The target was a UspA domain-containing protein from Actinomycetes: MTIVIAYADTPPGHAAVTAAVAESREGEKVVIVPAVRGERVPEVAEVETRWPDLVGRVEVERGDLGDPSDTVIQVSQRLDARLIVLGLRARTPVGKLVFGSTAQRILLDATCPVLAVKPTVEGL

The starting design was a 76-residue minibinder: DDGEIVNLMRFTDHPEKGYPTILLNKPLAKSPAQLELYRLMVIVAQGMNNKELKKVAEKVKNMTVKEQRKEFRKLA

Predicted complex (target, then binder):
Amino acid sequence: MTIVIAYADTPPGHAAVTAAVAESREGEKVVIVPAVRGERVPEVAEVETRWPDLVGRVEVERGDLGDPSDTVIQVSQRLDARLIVLGLRARTPVGKLVFGSTAQRILLDATCPVLAVKPTVEGL
Amino acid sequence: DDGEIVNLMRFTDHPEKGYPTILLNKPLAKSPAQLELYRLMVIVAQGMNNKELKKVAEKVKNMTVKEQRKEFRKLA
């Protein structure tokens, strides 16, 4: 069984990893897929240091698609993931018309359940 | 504020984690009408906190799928 994380090196992205750990079963594989174009890809050891509960069961997949949402979806399908986990970015004060396009595409196009960690209005 | 809208979306406050979560279960949408409802729920959920989602859940819990789609179109 595999859980896929659409990863960003941001507080919501870190919260998504923590939530994935909480949702994972004993010994279940967790696969981090970088979801921000151009962001540094973390090493497995770096991830294991930050989240010790993942030691021995985390992998980092580099996507070769241009669109991060397509990469997350492709990897989740290839690995037969039972869950995708992602963090939602804080909404801007410009109004309610701006959403994160990568997260929305994953939520709309994924073929497995998606667990989203929502920011609070107060915690933005 | 925990709740569920149909079996397509489940939202939970986790007191120990500080951030609320939403589980979106697209594979349970079997018909075109349920898929449209799912898409509308994705749009609405991203714009609401869990307290607001709980109010929507109570409002629509006894509605048909057709009525739920109409309600979510107004919210989206």
């Amino acid at each position: 069984m595999t859980i896929v994380i659409a990863y960003a090196d941001t507080p919501p992205g870190h919260a998504a990893v923590t939530a994935a750990v909480a949702e994972s079963r004993e010994g279940e594989k967790v696969v981090i897929v970088p979801a921000v174009r151009g962001e540094r890809v973390p090493e497995v050891a770096e991830v294991e240091t930050r989240w010790p509960d993942l030691v021995g069961r985390v992998e980092v997949e580099r996507g070769d698609l241009g669109d991060p949402s397509d990469t997350v979806i492709q990897v989740s399908q290839r690995l037969d993931a039972r869950l995708i986990v992602l963090g939602l970015r804080a909404r801007t004060p410009v109004g309610k018309l701006v959403f994160g396009s990568t997260a929305q595409r994953i939520l709309l196009d994924a073929t497995c359940p998606v667990l989203a960690v929502k920011p609070t209005v107060e915690g933005l | 504020d925990d709740g569920e809208i149909v079996n397509l979306m489940r939202f939970t406050d986790h007191p120990e984690k500080g951030y609320p979560t939403i589980l979106l279960n697209k594979p349970l949408a079997k018909s075109p009408a349920q898929l449209e409802l799912y898409r509308l729920m994705v749009i609405v959920a991203q714009g609401m906190n869990n307290k607001e989602l709980k109010k929507v859940a109570e409002k629509v819990k006894n509605m048909t799928v057709k009525e739920q789609r109409k309600e979510f179109r107004k919210l989206a």

The site centred on a target strand, Val114 to Pro119, which paired with the binder's second strand. The binder loop after that strand lay over target Cys112 and Pro113, and the binder's first helix covered a hydrophobic patch around target Leu107 and Leu108. All structures and outcomes here were computed from models of the interface, not measured. Each mutant was compared with its parent, the best design up to that point.

## T21F+Y38M

Binder Thr21 rested on target Leu115 and Val117, while binder Tyr38 lay against target Leu107 and hydrogen-bonded to its backbone. The double mutant was predicted to be a much weaker binder than the parent. Phe21 kept the same neighbours, but Met38 touched target Leu108 instead and made no hydrogen bond. The backbone bond from binder Pro20 to target Lys118 also disappeared. Losing the tyrosine hydroxyl was a plausible cost, though neither mutation was tested alone.

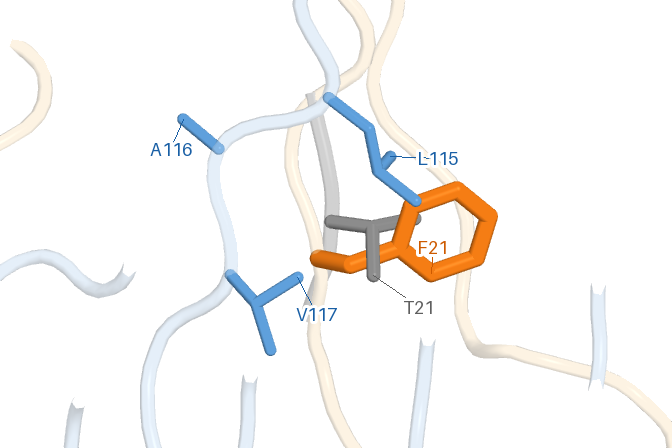
T21F beside target Leu115, Ala116 and Val117, with the old side chain in gray, the new one in orange and target residues in blue. Throughout, dashed lines are the polar contacts of just the one model drawn; the discussion ignores those that don't recur across predictions.

## G18L

Gly18, in the binder's pairing strand, only grazed target Thr120. The binder with G18L was expected to bind far less avidly than the parent. Leucine made the same marginal contact, so the contacts did not explain the drop. The strand may have needed a backbone shape that glycine adopts more easily.

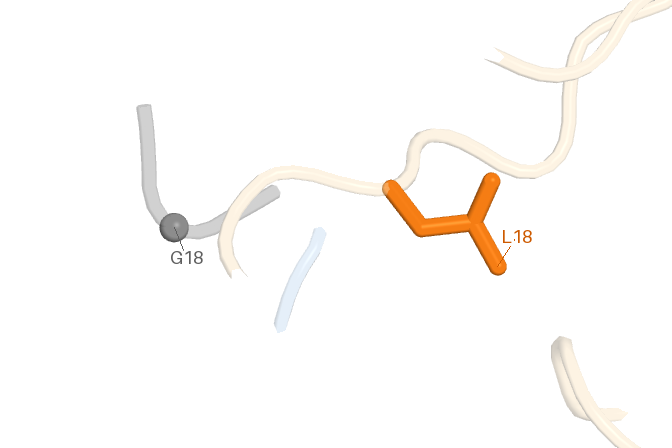
G18L, with the old binder laid onto the new pose and no target residue near enough to draw.

## P27V

Binder Pro27 sat in the loop, against target Cys112 and Pro113. In the prediction, P27V made for an essentially unchanged binder, and it was not kept. Valine held on to Cys112 but not Pro113, suggesting that a nonpolar side chain of similar size could do most of proline's job.

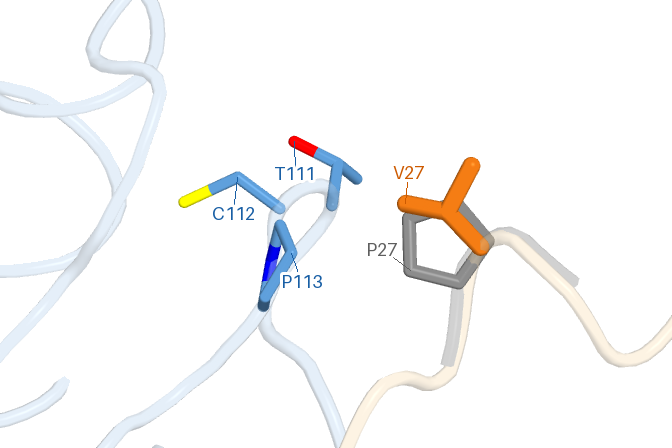
P27V with target Thr111, Cys112 and Pro113.

## V42F

Val42, on the binder's first helix, touched target Leu107 and Leu108. The V42F mutant was modelled as a weaker binder than the parent. Phenylalanine kept both leucines and also reached target Phe99 and Gln104, but binder Arg39 came off Leu108. The ring probably crowded a patch that valine already fitted, despite touching more of the target.

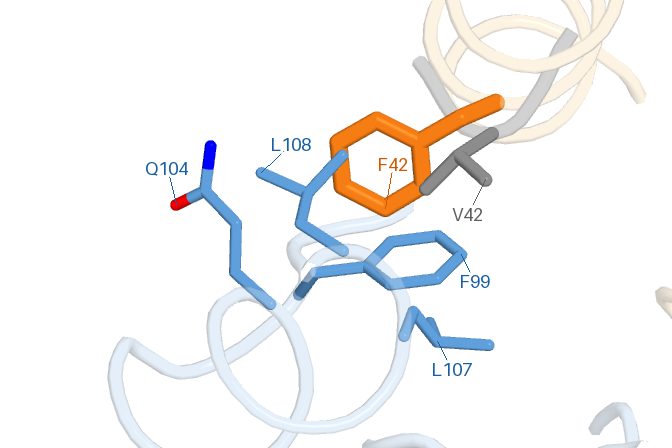
V42F among target Phe99, Gln104, Leu107 and Leu108.

## P27A

This mutation put alanine in place of the binder proline that lay on target Cys112 and Pro113. The mutant was expected to bind much less avidly than the parent. Ala27 lost both contacts and merely brushed target Thr111. Since valine had been tolerated, the likely problem was too little side chain to reach Cys112, more than the loss of proline's rigidity.

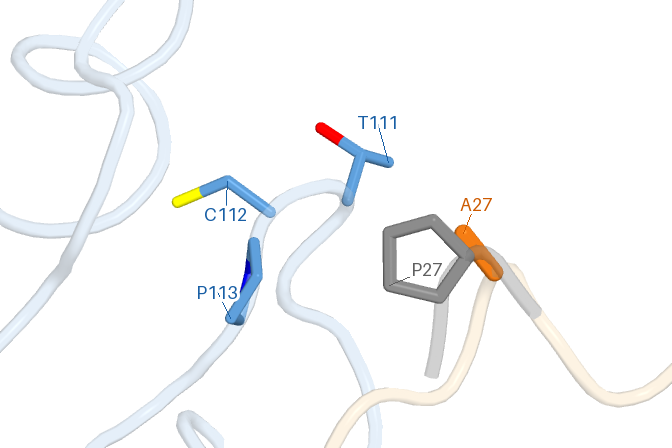
P27A with target Thr111, Cys112 and Pro113.

## Y19K+V42Y

Binder Tyr19 covered target Ala15, Val117 and Pro119, and binder Val42 met target Leu107 and Leu108. Together, the mutations made for a far worse predicted binder. The complex could not be modelled reliably, so no new contacts could be assigned. A charge on a nonpolar surface and a bulky ring at position 42 could each have contributed.

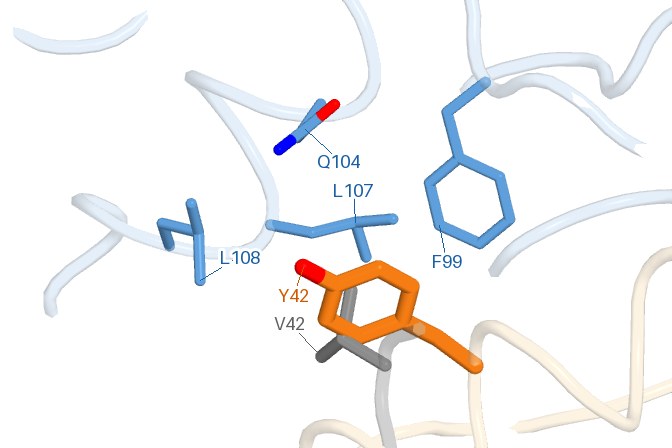
V42Y with target Phe99, Gln104, Leu107 and Leu108.

## N25V

Asn25, just past the binder's pairing strand, leaned on target Pro113. The N25V mutant was computed to be a much weaker binder than the parent. Valine still touched Pro113, and binder Lys26 even gained packing against target Leu108, so the contacts offered no explanation. One possibility was that a beta-branched residue suited the loop's backbone poorly.

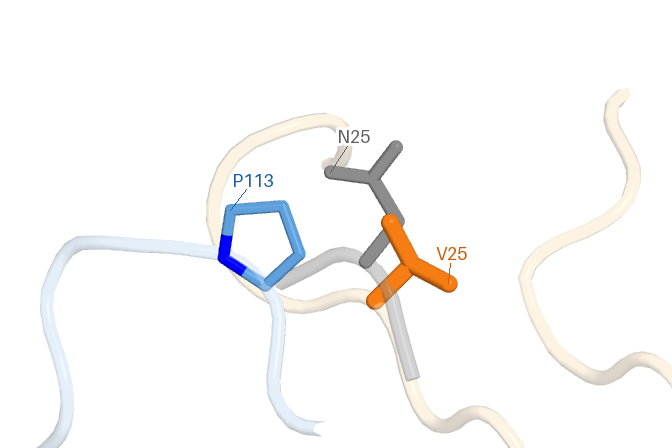
N25V next to target Pro113.

## P27W

Here tryptophan replaced binder Pro27, the partner of target Cys112 and Pro113. The binder with P27W was predicted to bind far less avidly than the parent. The indole lay against target Thr111 instead. New packing of binder Lys26 on target Leu108 and binder Asn50 on target Lys118 did not compensate. Like alanine, tryptophan lost Cys112, which pointed to a spot best filled by a medium-sized side chain.

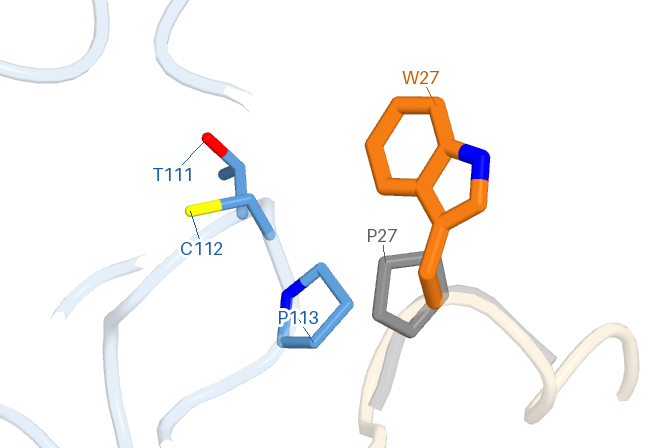
P27W with target Thr111, Cys112 and Pro113.

## G47K

Gly47, at the end of the binder's first helix, hydrogen-bonded through its backbone to target Arg91. G47K made for a better binder in the prediction and became the parent. Lysine had no consistent target contact of its own, but binder Gln46 now touched target Leu88, and binder Lys26 packed against target Leu108. The benefit may have been indirect, since lysine favors a helix more than glycine does.

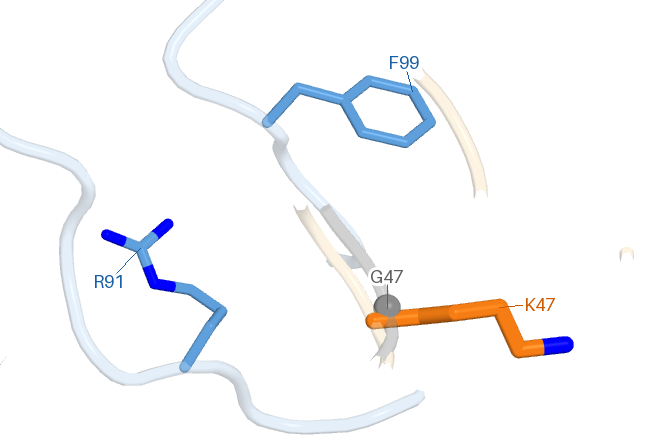
G47K near target Arg91 and Phe99.

## R39E

Arg39, on the binder's first helix, lay against target Leu108. Adding R39E gave a much weaker predicted binder than the G47K parent. No trustworthy docking arrangement emerged, leaving the cause uncertain. Glutamate offers less aliphatic surface for covering a leucine, and its charge may have been unwelcome near target Asp109.

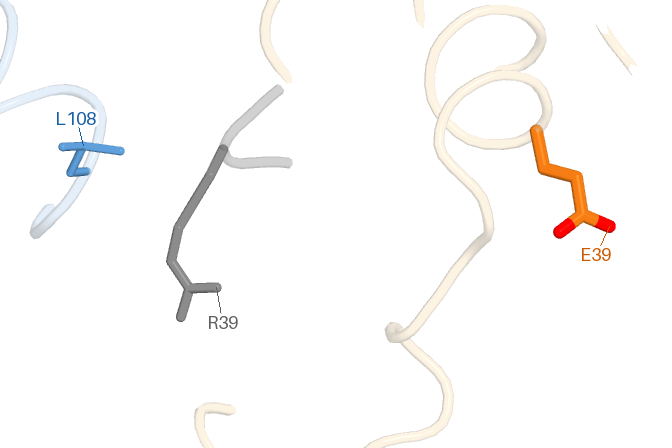
R39E by target Leu108, with the mutant laid onto the parent's pose.

## N50D

In the parent, Asn50 of the binder's second helix touched target Lys118 and hydrogen-bonded to the backbone of target Pro119. The N50D mutant was expected to bind less avidly. Aspartate stayed against Lys118 and formed a salt bridge with it, but the Pro119 bond vanished, as did the contact of binder Gln46 with target Leu88. Aspartate lacks asparagine's side-chain hydrogen-bond donor, and the charge pair apparently did not repay that loss.

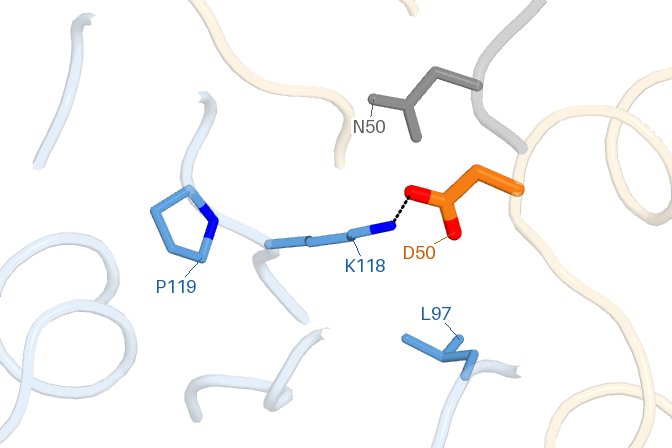
N50D with target Leu97, Lys118 and Pro119.

## A45V

Ala45, in the binder's first helix, made a backbone hydrogen bond to target Lys118. As modelled, A45V made for a better binder, and the parent became G47K+A45V. Valine preserved the bond, and binder Leu53 now reached Lys118 too. With no new contact from the valine itself, its extra bulk may have helped by settling the binder's helices around that lysine.

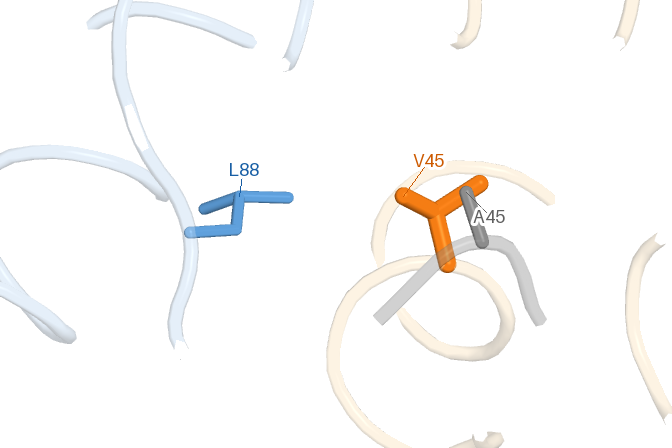
A45V near target Leu88.

## K26E

Lys26, in the binder's loop, rested on target Leu108 and hydrogen-bonded to its backbone. The K26E mutant was predicted to be a far weaker binder than the parent. Glutamate lost both interactions and only skimmed target Ala110. Leu108 lay near the end of a helix, where exposed carbonyls and neighbouring target Asp109 probably favored a positive donor over an acid.

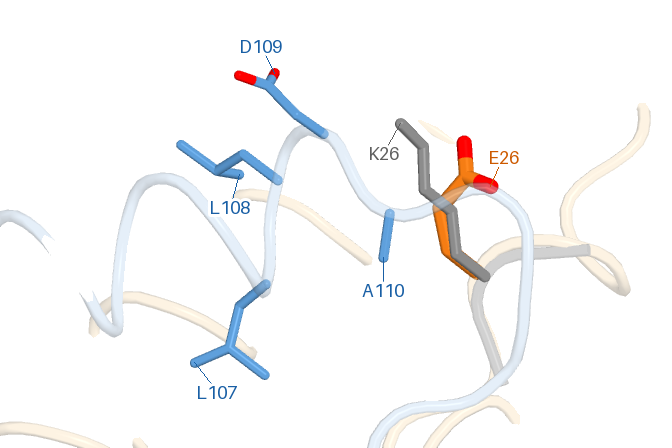
K26E with target Leu107, Leu108, Asp109 and Ala110.

## Q46E

Binder Gln46 touched target Leu88 and Gln104, hydrogen-bonding to the latter. The binder with Q46E was expected to bind about as avidly as the parent, which stayed in place. Glutamate retained only the packing against Gln104, and binder Leu53 left target Lys118. The lost interactions seemed to have contributed little on balance.

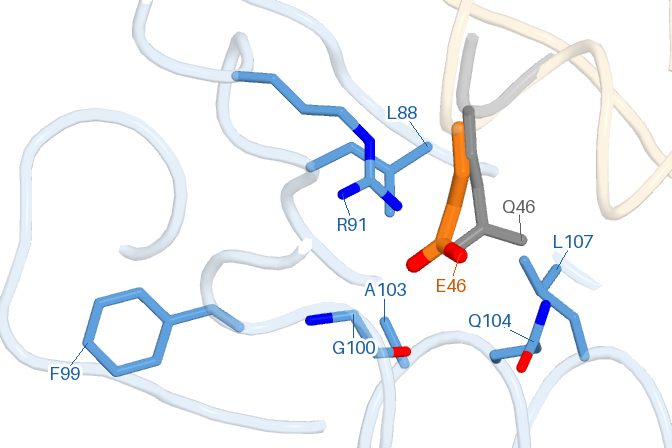
Q46E among target residues including Leu88, Arg91, Phe99 and Gln104.

## N25A

This mutation trimmed binder Asn25, which leaned on target Pro113, to alanine. N25A left predicted binding about unchanged and was not carried forward. Alanine scarcely reached Pro113, and binder Leu53 lost its contact with target Lys118. Close packing at position 25 thus looked dispensable, consistent with valine's penalty having come from its branched shape.

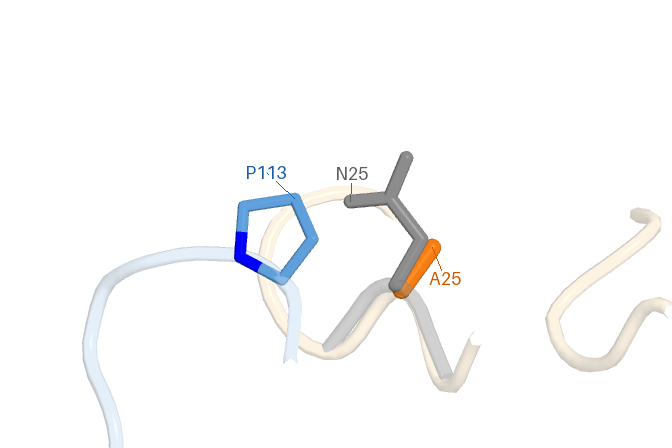
N25A next to target Pro113.

## P20G+N49S

Binder Pro20 paired its backbone with target Lys118 and touched target Thr120, while binder Asn49, in a loop, made only glancing contact with target Ala90, Arg91 and Lys118. The double mutant was computed to be a stronger binder than the parent, and both mutations were kept.

Gly20 held the backbone bond but left Thr120, and Ser49 remained peripheral. Binder Gln46 and Lys47 gained backbone hydrogen bonds with target Thr92, and binder Ile22 settled against target Ala116. Meanwhile, binder Leu24 came off target Leu107, and Gln46 lost its bond to target Gln104. Removing proline may have relaxed the strand, but the gain could not be assigned to either mutation.

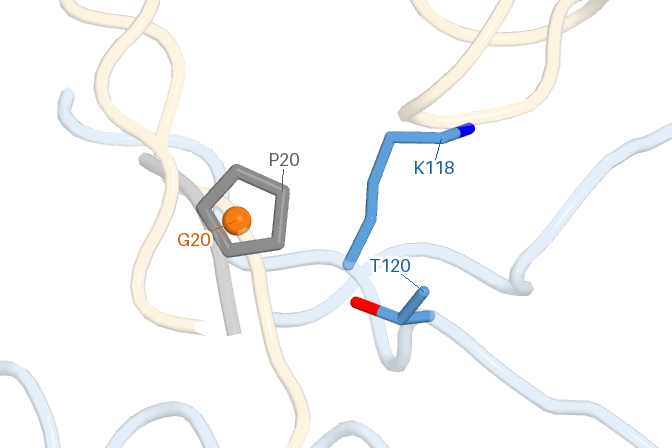
P20G with target Lys118 and Thr120.

## I22N+R39M

Binder Ile22 paired its backbone with target Ala116 and packed against both that residue and target Lys118. Binder Arg39 touched target Leu108. This mutant was predicted to bind far less avidly than the new parent.

The binder shifted on the target, and Asn22 lost the strand pairing. Binder Lys26 gave up its bond to Leu108, and binder Pro27 left target Cys112 and Pro113, although Met39 touched both Leu108 and target Gln104. A polar residue with low strand propensity at position 22 was a likely culprit, but R39M could not be ruled out.

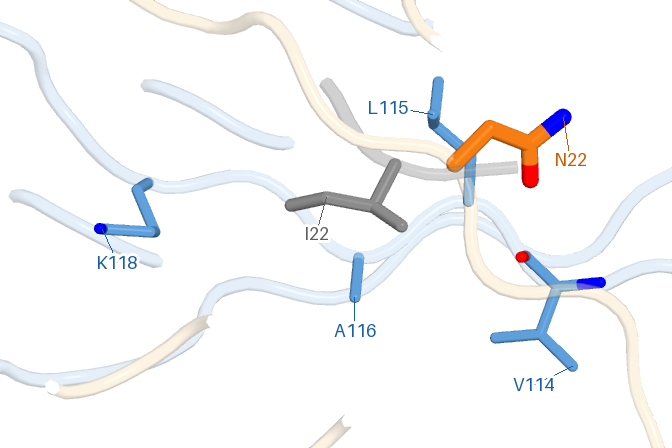
I22N opposite target Val114, Leu115, Ala116 and Lys118.

## L24F

Leu24, at the end of the binder's pairing strand, was hydrogen-bonded backbone to backbone with target Val114. L24F made for a worse binder in the model. Phenylalanine kept that bond and reached target Leu107 and Ala116. Hydrogen bonds appeared elsewhere, but binder Val45 lost its bond to target Lys118, and binder Tyr19 and Lys26 lost packing against target Thr18 and Leu108, respectively. Making room for the ring may have disturbed the wider fit.

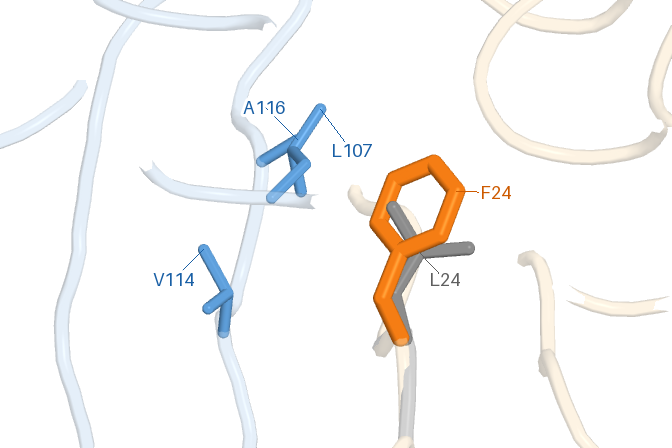
L24F with target Leu107, Val114 and Ala116.

## M48E

Met48, in the loop between the binder's first two helices, used its backbone to hydrogen-bond to target Lys118. The M48E mutant was essentially no different from the parent in predicted binding and was not kept. Glutamate made the same bond, although binder Arg39 slipped off target Leu108. The side chain probably mattered little because the backbone supplied the contact.

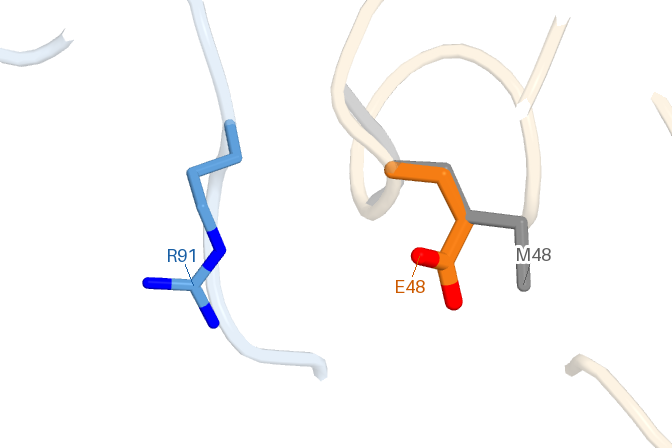
M48E near target Arg91.

## The best design and what the target favored

The best design carried P20G+A45V+G47K+N49S and was predicted to bind far better than the start: DDGEIVNLMRFTDHPEKGYGTILLNKPLAKSPAQLELYRLMVIVVQKMSNKELKKVAEKVKNMTVKEQRKEFRKLA

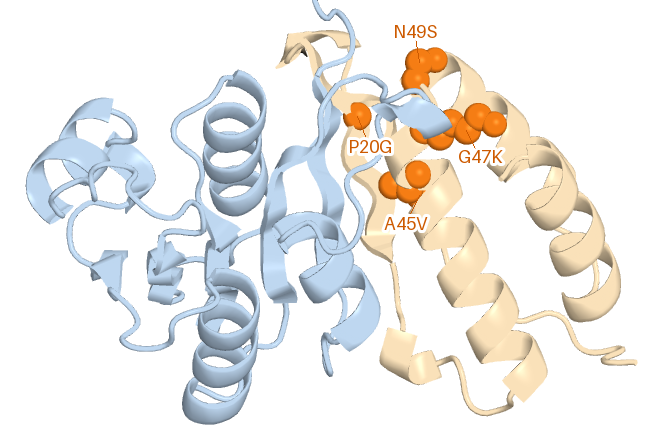
The whole final complex, with the target in pale blue, the binder in pale orange and side chains that differ from the start as orange spheres.

The predictions favored a binder strand paired along the target's, with binder Gly18, Gly20, Ile22 and Leu24 bonded to the backbones of target Thr120, Lys118, Ala116 and Val114. Glycine was preferred to leucine at 18, and leucine to phenylalanine at 24. Binder Tyr19, Thr21 and Ile22 added packing and looked worth keeping, though they were changed only in double mutants.

In the binder's loop, the models favored lysine at 26 for the backbone of target Leu108, and a compact nonpolar residue, proline or valine, at 27 for target Cys112. On the first helix, Tyr38, Arg39 and a modestly sized Val42 covered target Leu107 and Leu108. Val45 and Lys47 improved on smaller residues, apparently indirectly at first, and asparagine's neutral amide was preferred to an acid at 50.

The things to avoid, according to the predictions, were aromatic bulk at binder positions 24, 27 and 42, alanine at 27, valine at 25, and acids at 26, 39 and 50. Glutamate was tolerated at 46 and 48, so the cost of negative charge depended on where it sat. An added contact or salt bridge often failed to help when it came at the expense of the existing fit.